Side-chain requirements of a minibinder against a Fibrobacter DUF4258 protein

The surface covered by the modelled binder lay on a DUF4258 domain-containing protein from an unclassified Fibrobacter, and comprised short helical stretches and their adjoining loops. The target sequence, possibly a single domain of that protein, was: MEYFTEHAMKRLAQRQIDKRLVLLCQKYGKRVRTNHGRYLLRKEDVPHYELIGASPALKSHVEKQLPICCVFDGEDGCITAFRVNNRINKTRS

The starting design was a helical minibinder of 91 residues: SEEELRELLREARRVLRALDRGEPVSIEDVVKIIKLEIRAPIVEGVPSSRLKEYIKYLESLAKKDPKKYRKHARHQMKVIIRMTKKKLAKA

Predicted structure:
Amino acid sequence: MEYFTEHAMKRLAQRQIDKRLVLLCQKYGKRVRTNHGRYLLRKEDVPHYELIGASPALKSHVEKQLPICCVFDGEDGCITAFRVNNRINKTRS
Amino acid sequence: SEEELRELLREARRVLRALDRGEPVSIEDVVKIIKLEIRAPIVEGVPSSRLKEYIKYLESLAKKDPKKYRKHARHQMKVIIRMTKKKLAKA
């Protein structure tokens, strides 16, 4: 992933989402079938090897800020991200 | 190299299809693919020691919790496919 839009950066700060979680969502997030460009990252979606050597802060954010949904512009950019409840899981498949 | 990335993509796709069909997938086949990922890095900022530790984790799961092993292996193959395709497109 190459960029965050100015809008995305404002939303991350406003919503207290670490941008490293957005990078993890690009790598490991599952596409939400009903919405193009939307990817869901839950705590259980983060592979164990990403946490090996991760800072205590990142480990804490994985525990506290997930799940999140990210909207990407293709493969290269993040348009926005937001914290989600379990309702998005109802549309998985 | 491009050749290694194409092999990685081909092998990850083969294993993912086997997993989706409910076919047995040996831990040795999965480990071979992750070792190829170590040689041909597709995810920035993931050192080889992290992937080697993940191999040990998967070997333990294959023995102790085969259902969870298959879930983790399937997810890893999807990641490899996505990231390898992205890297090949930039080449």

All structures and outcomes described here were computed, and none was measured in an experiment. Each trial introduced mutations into the best design so far, termed the parent, and compared the variant with it. Mutations always refer to the binder. At the outset, the binder could not be placed reliably on the target.

Trial 1 introduced E53P in helix 3 and K86R in helix 4, which together impaired predicted binding. Neither design had a dependable pose, so contacts could not explain the result. Proline tends to disrupt helices and may have done so here, but it was not tried alone.

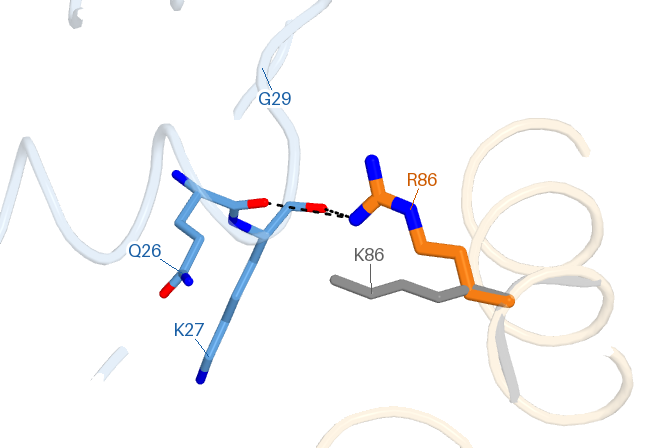
K86R near target Q26, K27 and G29, with the old binder laid onto the new pose; the old side chain is gray, the new one orange and target residues blue. Here and below, any dashes link polar atoms that lie close in one sampled model; the text counts only contacts that most of the models share.

In trial 2, the modelled grip of the H75M and V79M variant neither tightened nor loosened. With flexible, nonpolar methionines at both of these helix 4 positions, the binder's placement remained uncertain, and the starting design stayed the parent.

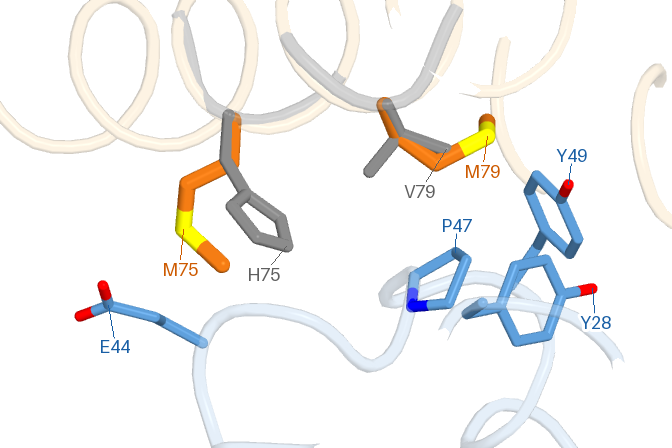
H75M and V79M near target Y28, E44, P47 and Y49, with the old binder laid onto the new pose.

Trial 3 combined L51F in helix 3 with R82I in helix 4, giving, by the model's reckoning, a weaker binder than the parent. The pair added aromatic bulk and removed a positive charge, but there was no trustworthy interface from which to read a cause.

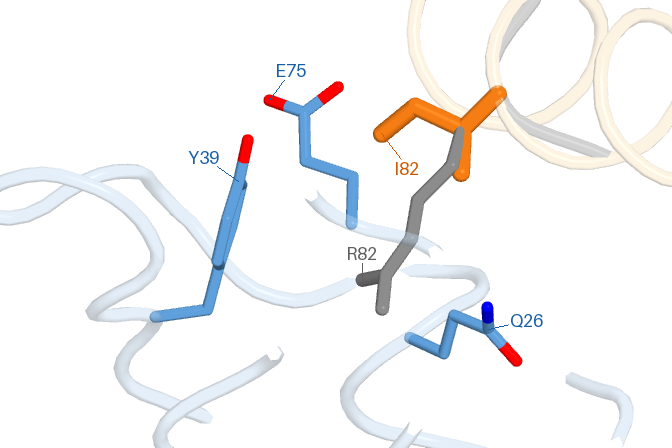
R82I near target Q26, Y39 and E75, with the old binder superposed on the new pose.

With M83F in trial 4, predicted binding improved greatly. The binder now adopted a well-defined pose, in which F83 on helix 4 packed against target Y28. A flat, rigid ring plausibly offered the tyrosine a better partner than flexible methionine had, anchoring the surrounding interface. This variant became the parent.

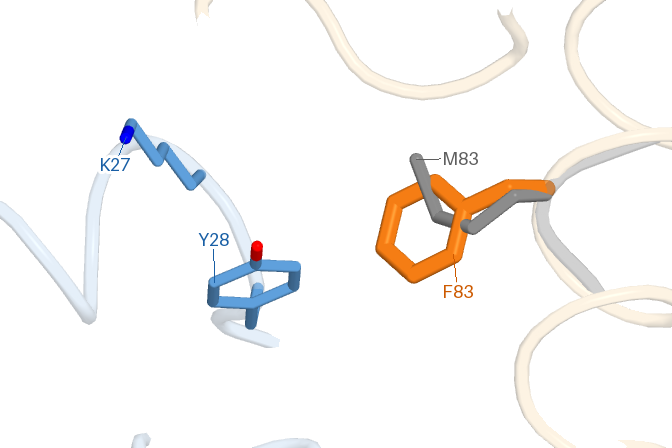
M83F beside target K27 and Y28, with the old binder superposed on the new pose.

Trial 5 examined Q76E, and the computed verdict was strongly detrimental. Binder Q76, in helix 4, had rested against target Y49, and the variant could no longer be placed with confidence. Glutamate closely matches glutamine in shape, which suggested that the added negative charge was poorly accommodated in this parent.

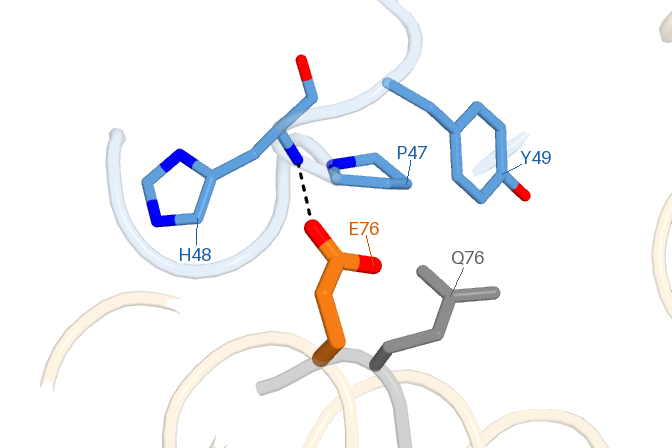
Q76E with target P47, H48 and Y49.

Swapped into the parent together in trial 6, R50K and Q76E severely impaired predicted binding. Binder R50, in helix 3, had packed against target Y49 and formed a salt bridge with target E50, while lying near the like charge of target K27. Lysine preserved the positive charge but did not rescue the pose that Q76E alone had unsettled.

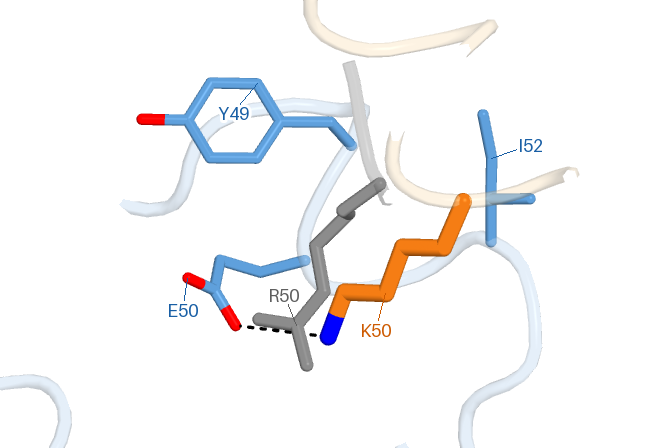
R50K with target Y49, E50 and I52.

In trial 7, the predicted grip of the Y54F variant loosened. Binder Y54, in helix 3, lay against target H48, Y49 and I52, and phenylalanine kept the same partners. The contacts therefore did not explain the loss, although the tyrosine hydroxyl may have suited these partly polar surroundings.

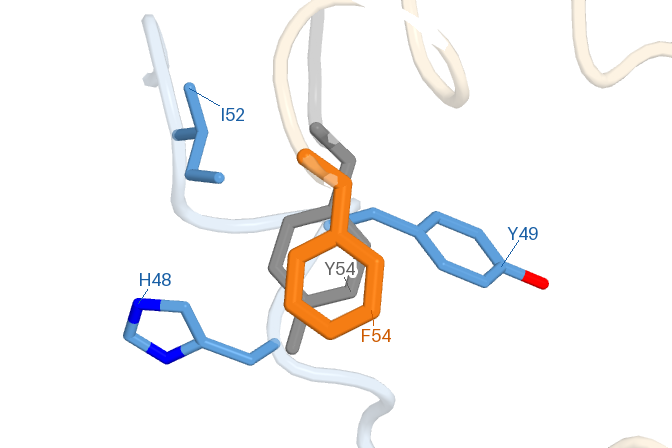
Y54F with target H48, Y49 and I52.

Trial 8 paired V43A with Y54F, and the model reckoned the variant a far weaker binder than the parent. Binder V43, in the loop between helices 2 and 3, had touched target Y28, and no reliable pose survived. Since Y54F alone had done less harm, trimming valine to alanine probably removed useful nonpolar packing.

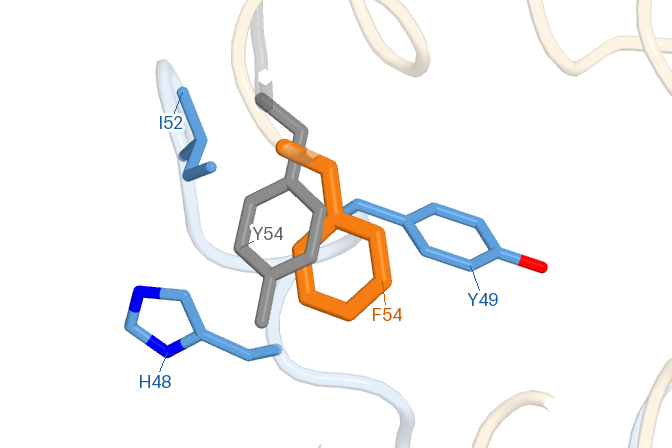
Y54F in the double mutant, with target H48, Y49 and I52.

With E37D and Y54Q in trial 9, computed binding suffered greatly. The binder took up a different pose. Its E37, in helix 2, had grazed target Y49, whereas the shorter D37 made no lasting contact. Binder Q54 retained target Y49 but lost H48 and I52, consistent with a need for a broad ring there, though neither mutation was isolated.

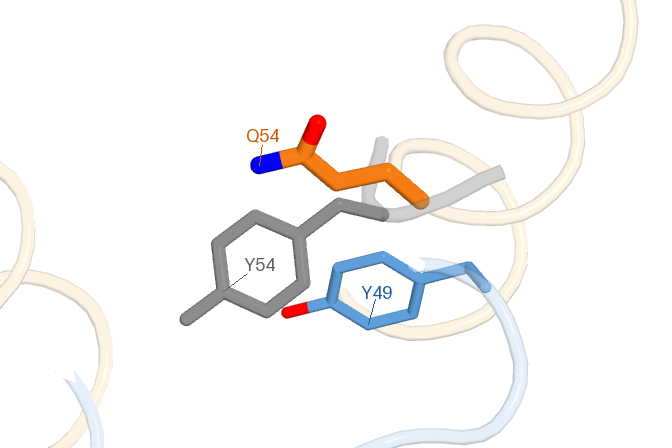
Y54Q beside target Y49, with the old binder laid onto the new pose.

Trial 10 assessed H72Y and R82N, both in helix 4, and the prediction was sharply unfavorable. Binder H72 had leaned on target H48, while binder R82 had hydrogen-bonded to the backbone of target Y28 and G29 and packed along K30. The variant's placement was uncertain. Asparagine may have been too short to reach that backbone, or tyrosine too bulky beside the target histidine.

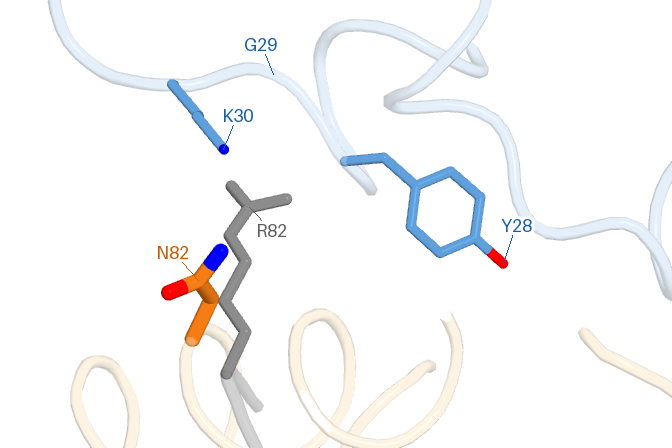
R82N with target Y28, G29 and K30.

Introduced alone in trial 11, V46Y greatly weakened modelled binding. Binder V46 had tucked against target Y49 from the loop, and its replacement left no dependable pose. The likeliest reading was that a space suited to compact valine could not accept a large aromatic ring.

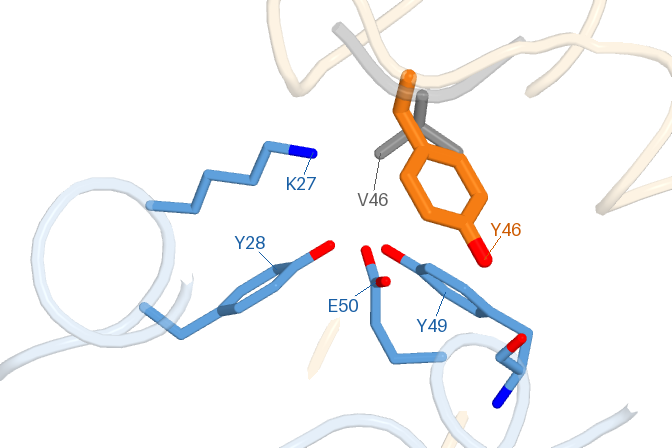
V46Y near target K27, Y28, Y49 and E50, with the variant laid onto the parent's pose.

In trial 12, the expected grip of the R50F and H75M variant loosened drastically. Binder H75 had packed against target P47 and H48 and hydrogen-bonded to H48 and the backbone of target E44. Methionine could not reproduce that bonding, nor could phenylalanine maintain the salt bridge to target E50. Either loss might explain why the pose became ill-defined.

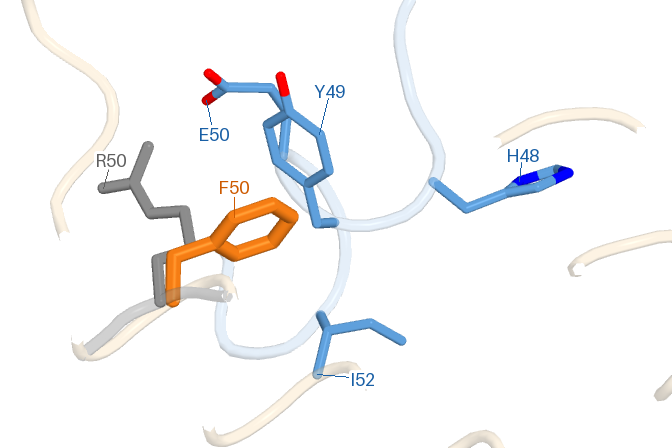
R50F near target H48, Y49, E50 and I52, with the variant laid onto the parent's pose.

Trial 13 combined E37Q with R50K, producing, by the model's estimate, a stronger binder than the parent. Binder Q37 brushed target Y49 as the glutamate had. Binder K50 kept the Y49 contact and the salt bridge with target E50, now also packed against that glutamate, and lacked arginine's close approach to target K27. Reduced repulsion was a plausible cause, but neutralizing binder E37 could also have helped. Both mutations were carried forward.

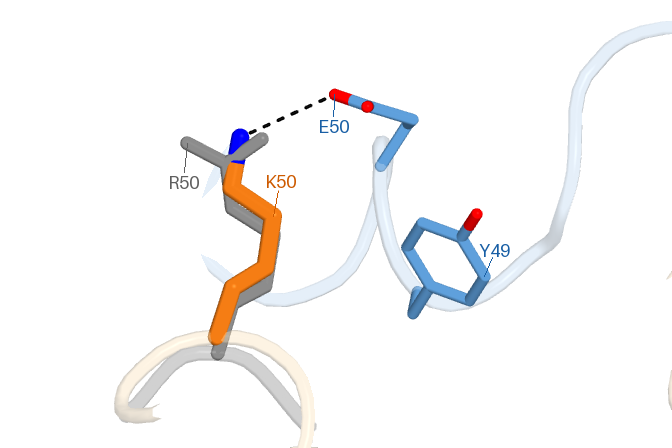
R50K with target Y49 and E50.

With E4S and R82K in trial 14, predicted binding suffered. Binder position 4, in helix 1, had no persistent target contact before or after. Binder K82 only grazed target Y28, losing arginine's backbone hydrogen bonds and its packing against target K30. This pointed to R82K as the likelier cause, and suggested that charge alone could not replace arginine's reach and hydrogen-bonding geometry.

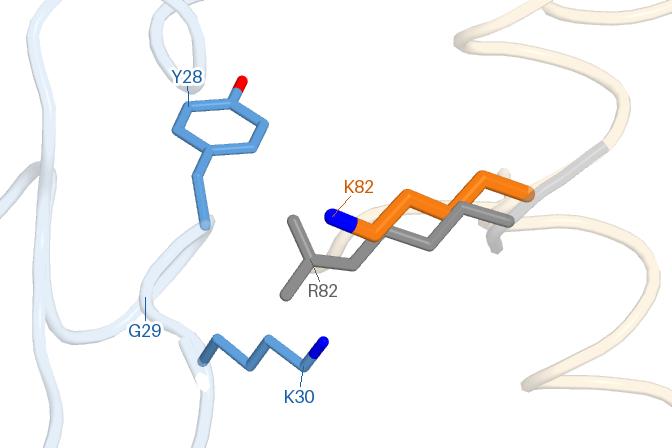
R82K with target Y28, G29 and K30.

Trial 15 examined F83L, which the model judged highly detrimental. Leucine still met target Y28, and binder V43 gained contact with target K27. However, binder K50 lost its salt bridge to target E50, and binder R82 its hydrogen bond to the backbone of target G29. The phenylalanine ring thus appeared to hold the binder in a register that supported polar contacts elsewhere.

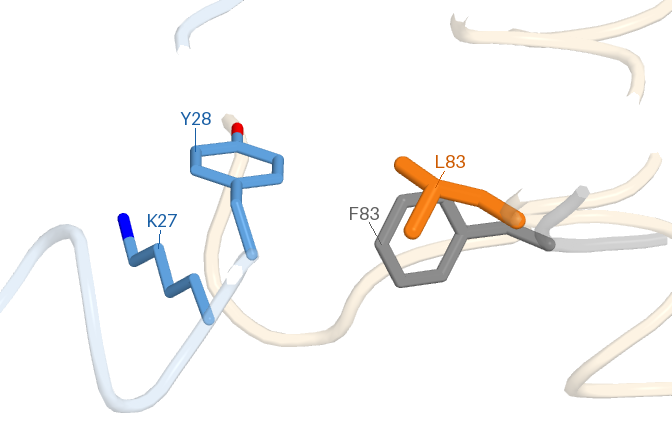
F83L with target K27 and Y28.

Swapped into the parent in trial 16, Y69F left predicted binding essentially unaltered. Neither side chain at this helix 4 position engaged the target consistently, so the hydroxyl presumably had little to contribute. The mutation was not retained.

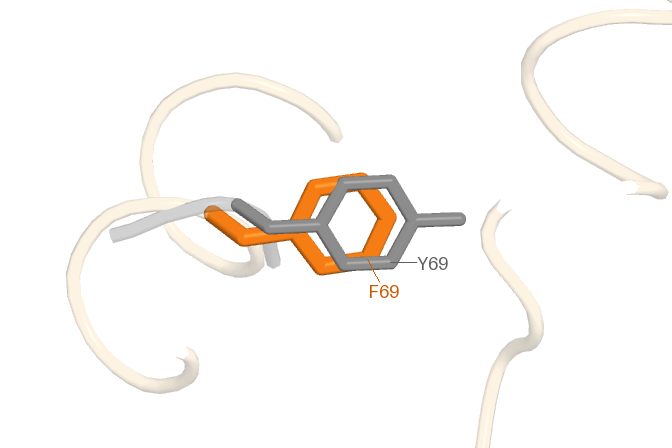
Y69F, with no target residue close enough to be drawn.

In trial 17, the computed grip of the R82I and F83W variant slackened greatly, and its placement became unreliable. Isoleucine could not supply arginine's side-chain hydrogen bonds to target Y28 and G29, and tryptophan may have been too large for the site against Y28. Because the mutations came together, tryptophan's own effect remained unknown.

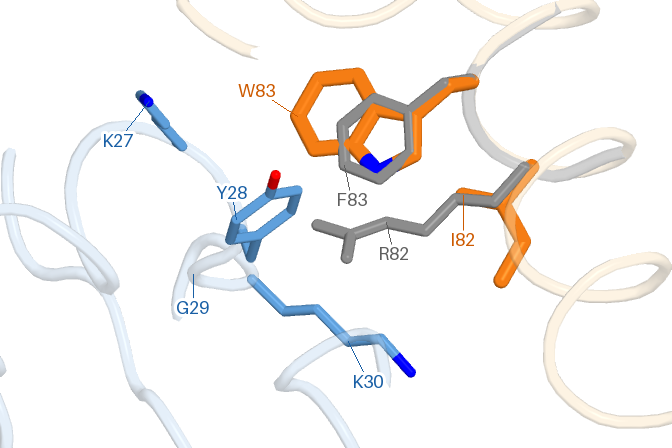
F83W and R82I near target K27, Y28, G29 and K30, with the variant laid onto the parent's pose.

Trial 18 paired E53N with Q76E, and by the model's reckoning the variant bound more strongly than the parent. Binder E53 had packed against target I52, which N53 only skimmed. Binder E76 kept glutamine's contact with target Y49, and binder H72 gained a hydrogen bond to target H48. Q76E had been strongly unfavorable in trials 5 and 6, when the binder still carried E37 and E53, so removing one or both of those negative charges may have made a new one tolerable. The separate contributions were not resolved, and both mutations were kept.

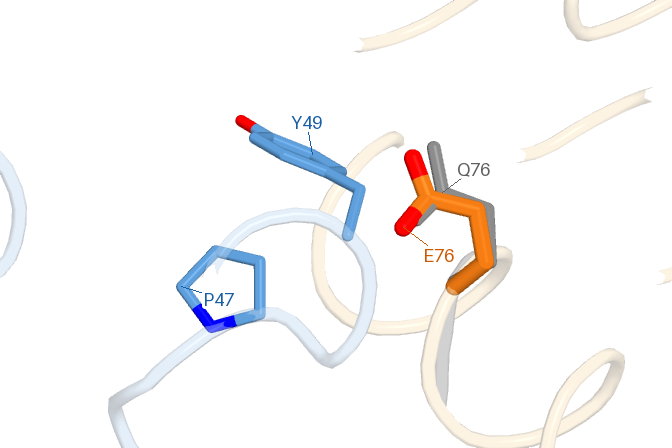
Q76E with target P47 and Y49.

The best design overall was that of trial 18, carrying E37Q, R50K, E53N, Q76E and M83F. It had a confidently modelled interface and was predicted to bind far better than the starting design. Its sequence was: SEEELRELLREARRVLRALDRGEPVSIEDVVKIIKLQIRAPIVEGVPSSKLKNYIKYLESLAKKDPKKYRKHARHEMKVIIRFTKKKLAKA

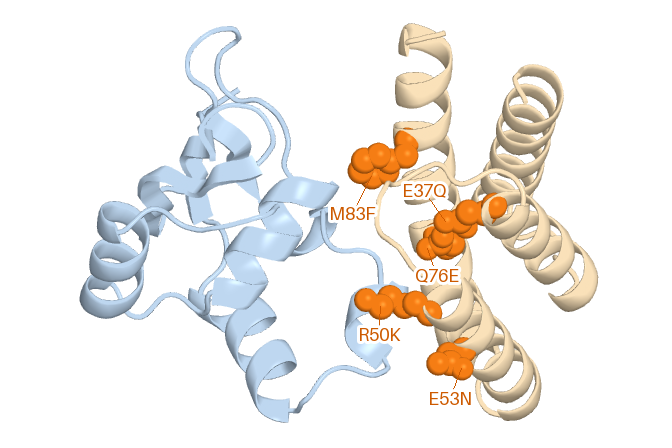
The whole final complex, with the target pale blue, the binder pale orange and side chains that differ from the start shown as orange spheres.

Taken together, the predictions favored a binder that packed closely around target Y28 and Y49. At Y28, they preferred phenylalanine at binder position 83 to methionine or leucine, with probable support from binder V43. At Y49, they favored compact valine at binder position 46 and tyrosine at position 54, whose ring also spanned target H48 and I52. Binder L51, Y57 and V79 extended the packing to target Y49, I52 and P47, respectively, and the backbone of binder G45 hydrogen-bonded to target K27, although no trial isolated these roles.

Around this core, the favored designs had specific polar partners, on evidence drawn from paired mutations. These were arginine at binder position 82 for the backbone of target Y28 and G29, lysine at position 50 for target E50, and histidines at positions 72 and 75 beside target H48. The predictions argued against a bulky ring at binder position 46, against losing the ring at 83 or the hydroxyl at 54, and, less directly, against shortening the side chain at 82. Glutamate at binder position 76 was favored only in a design where positions 37 and 53 were neutral, so a charge there was best judged together with the binder's other charges.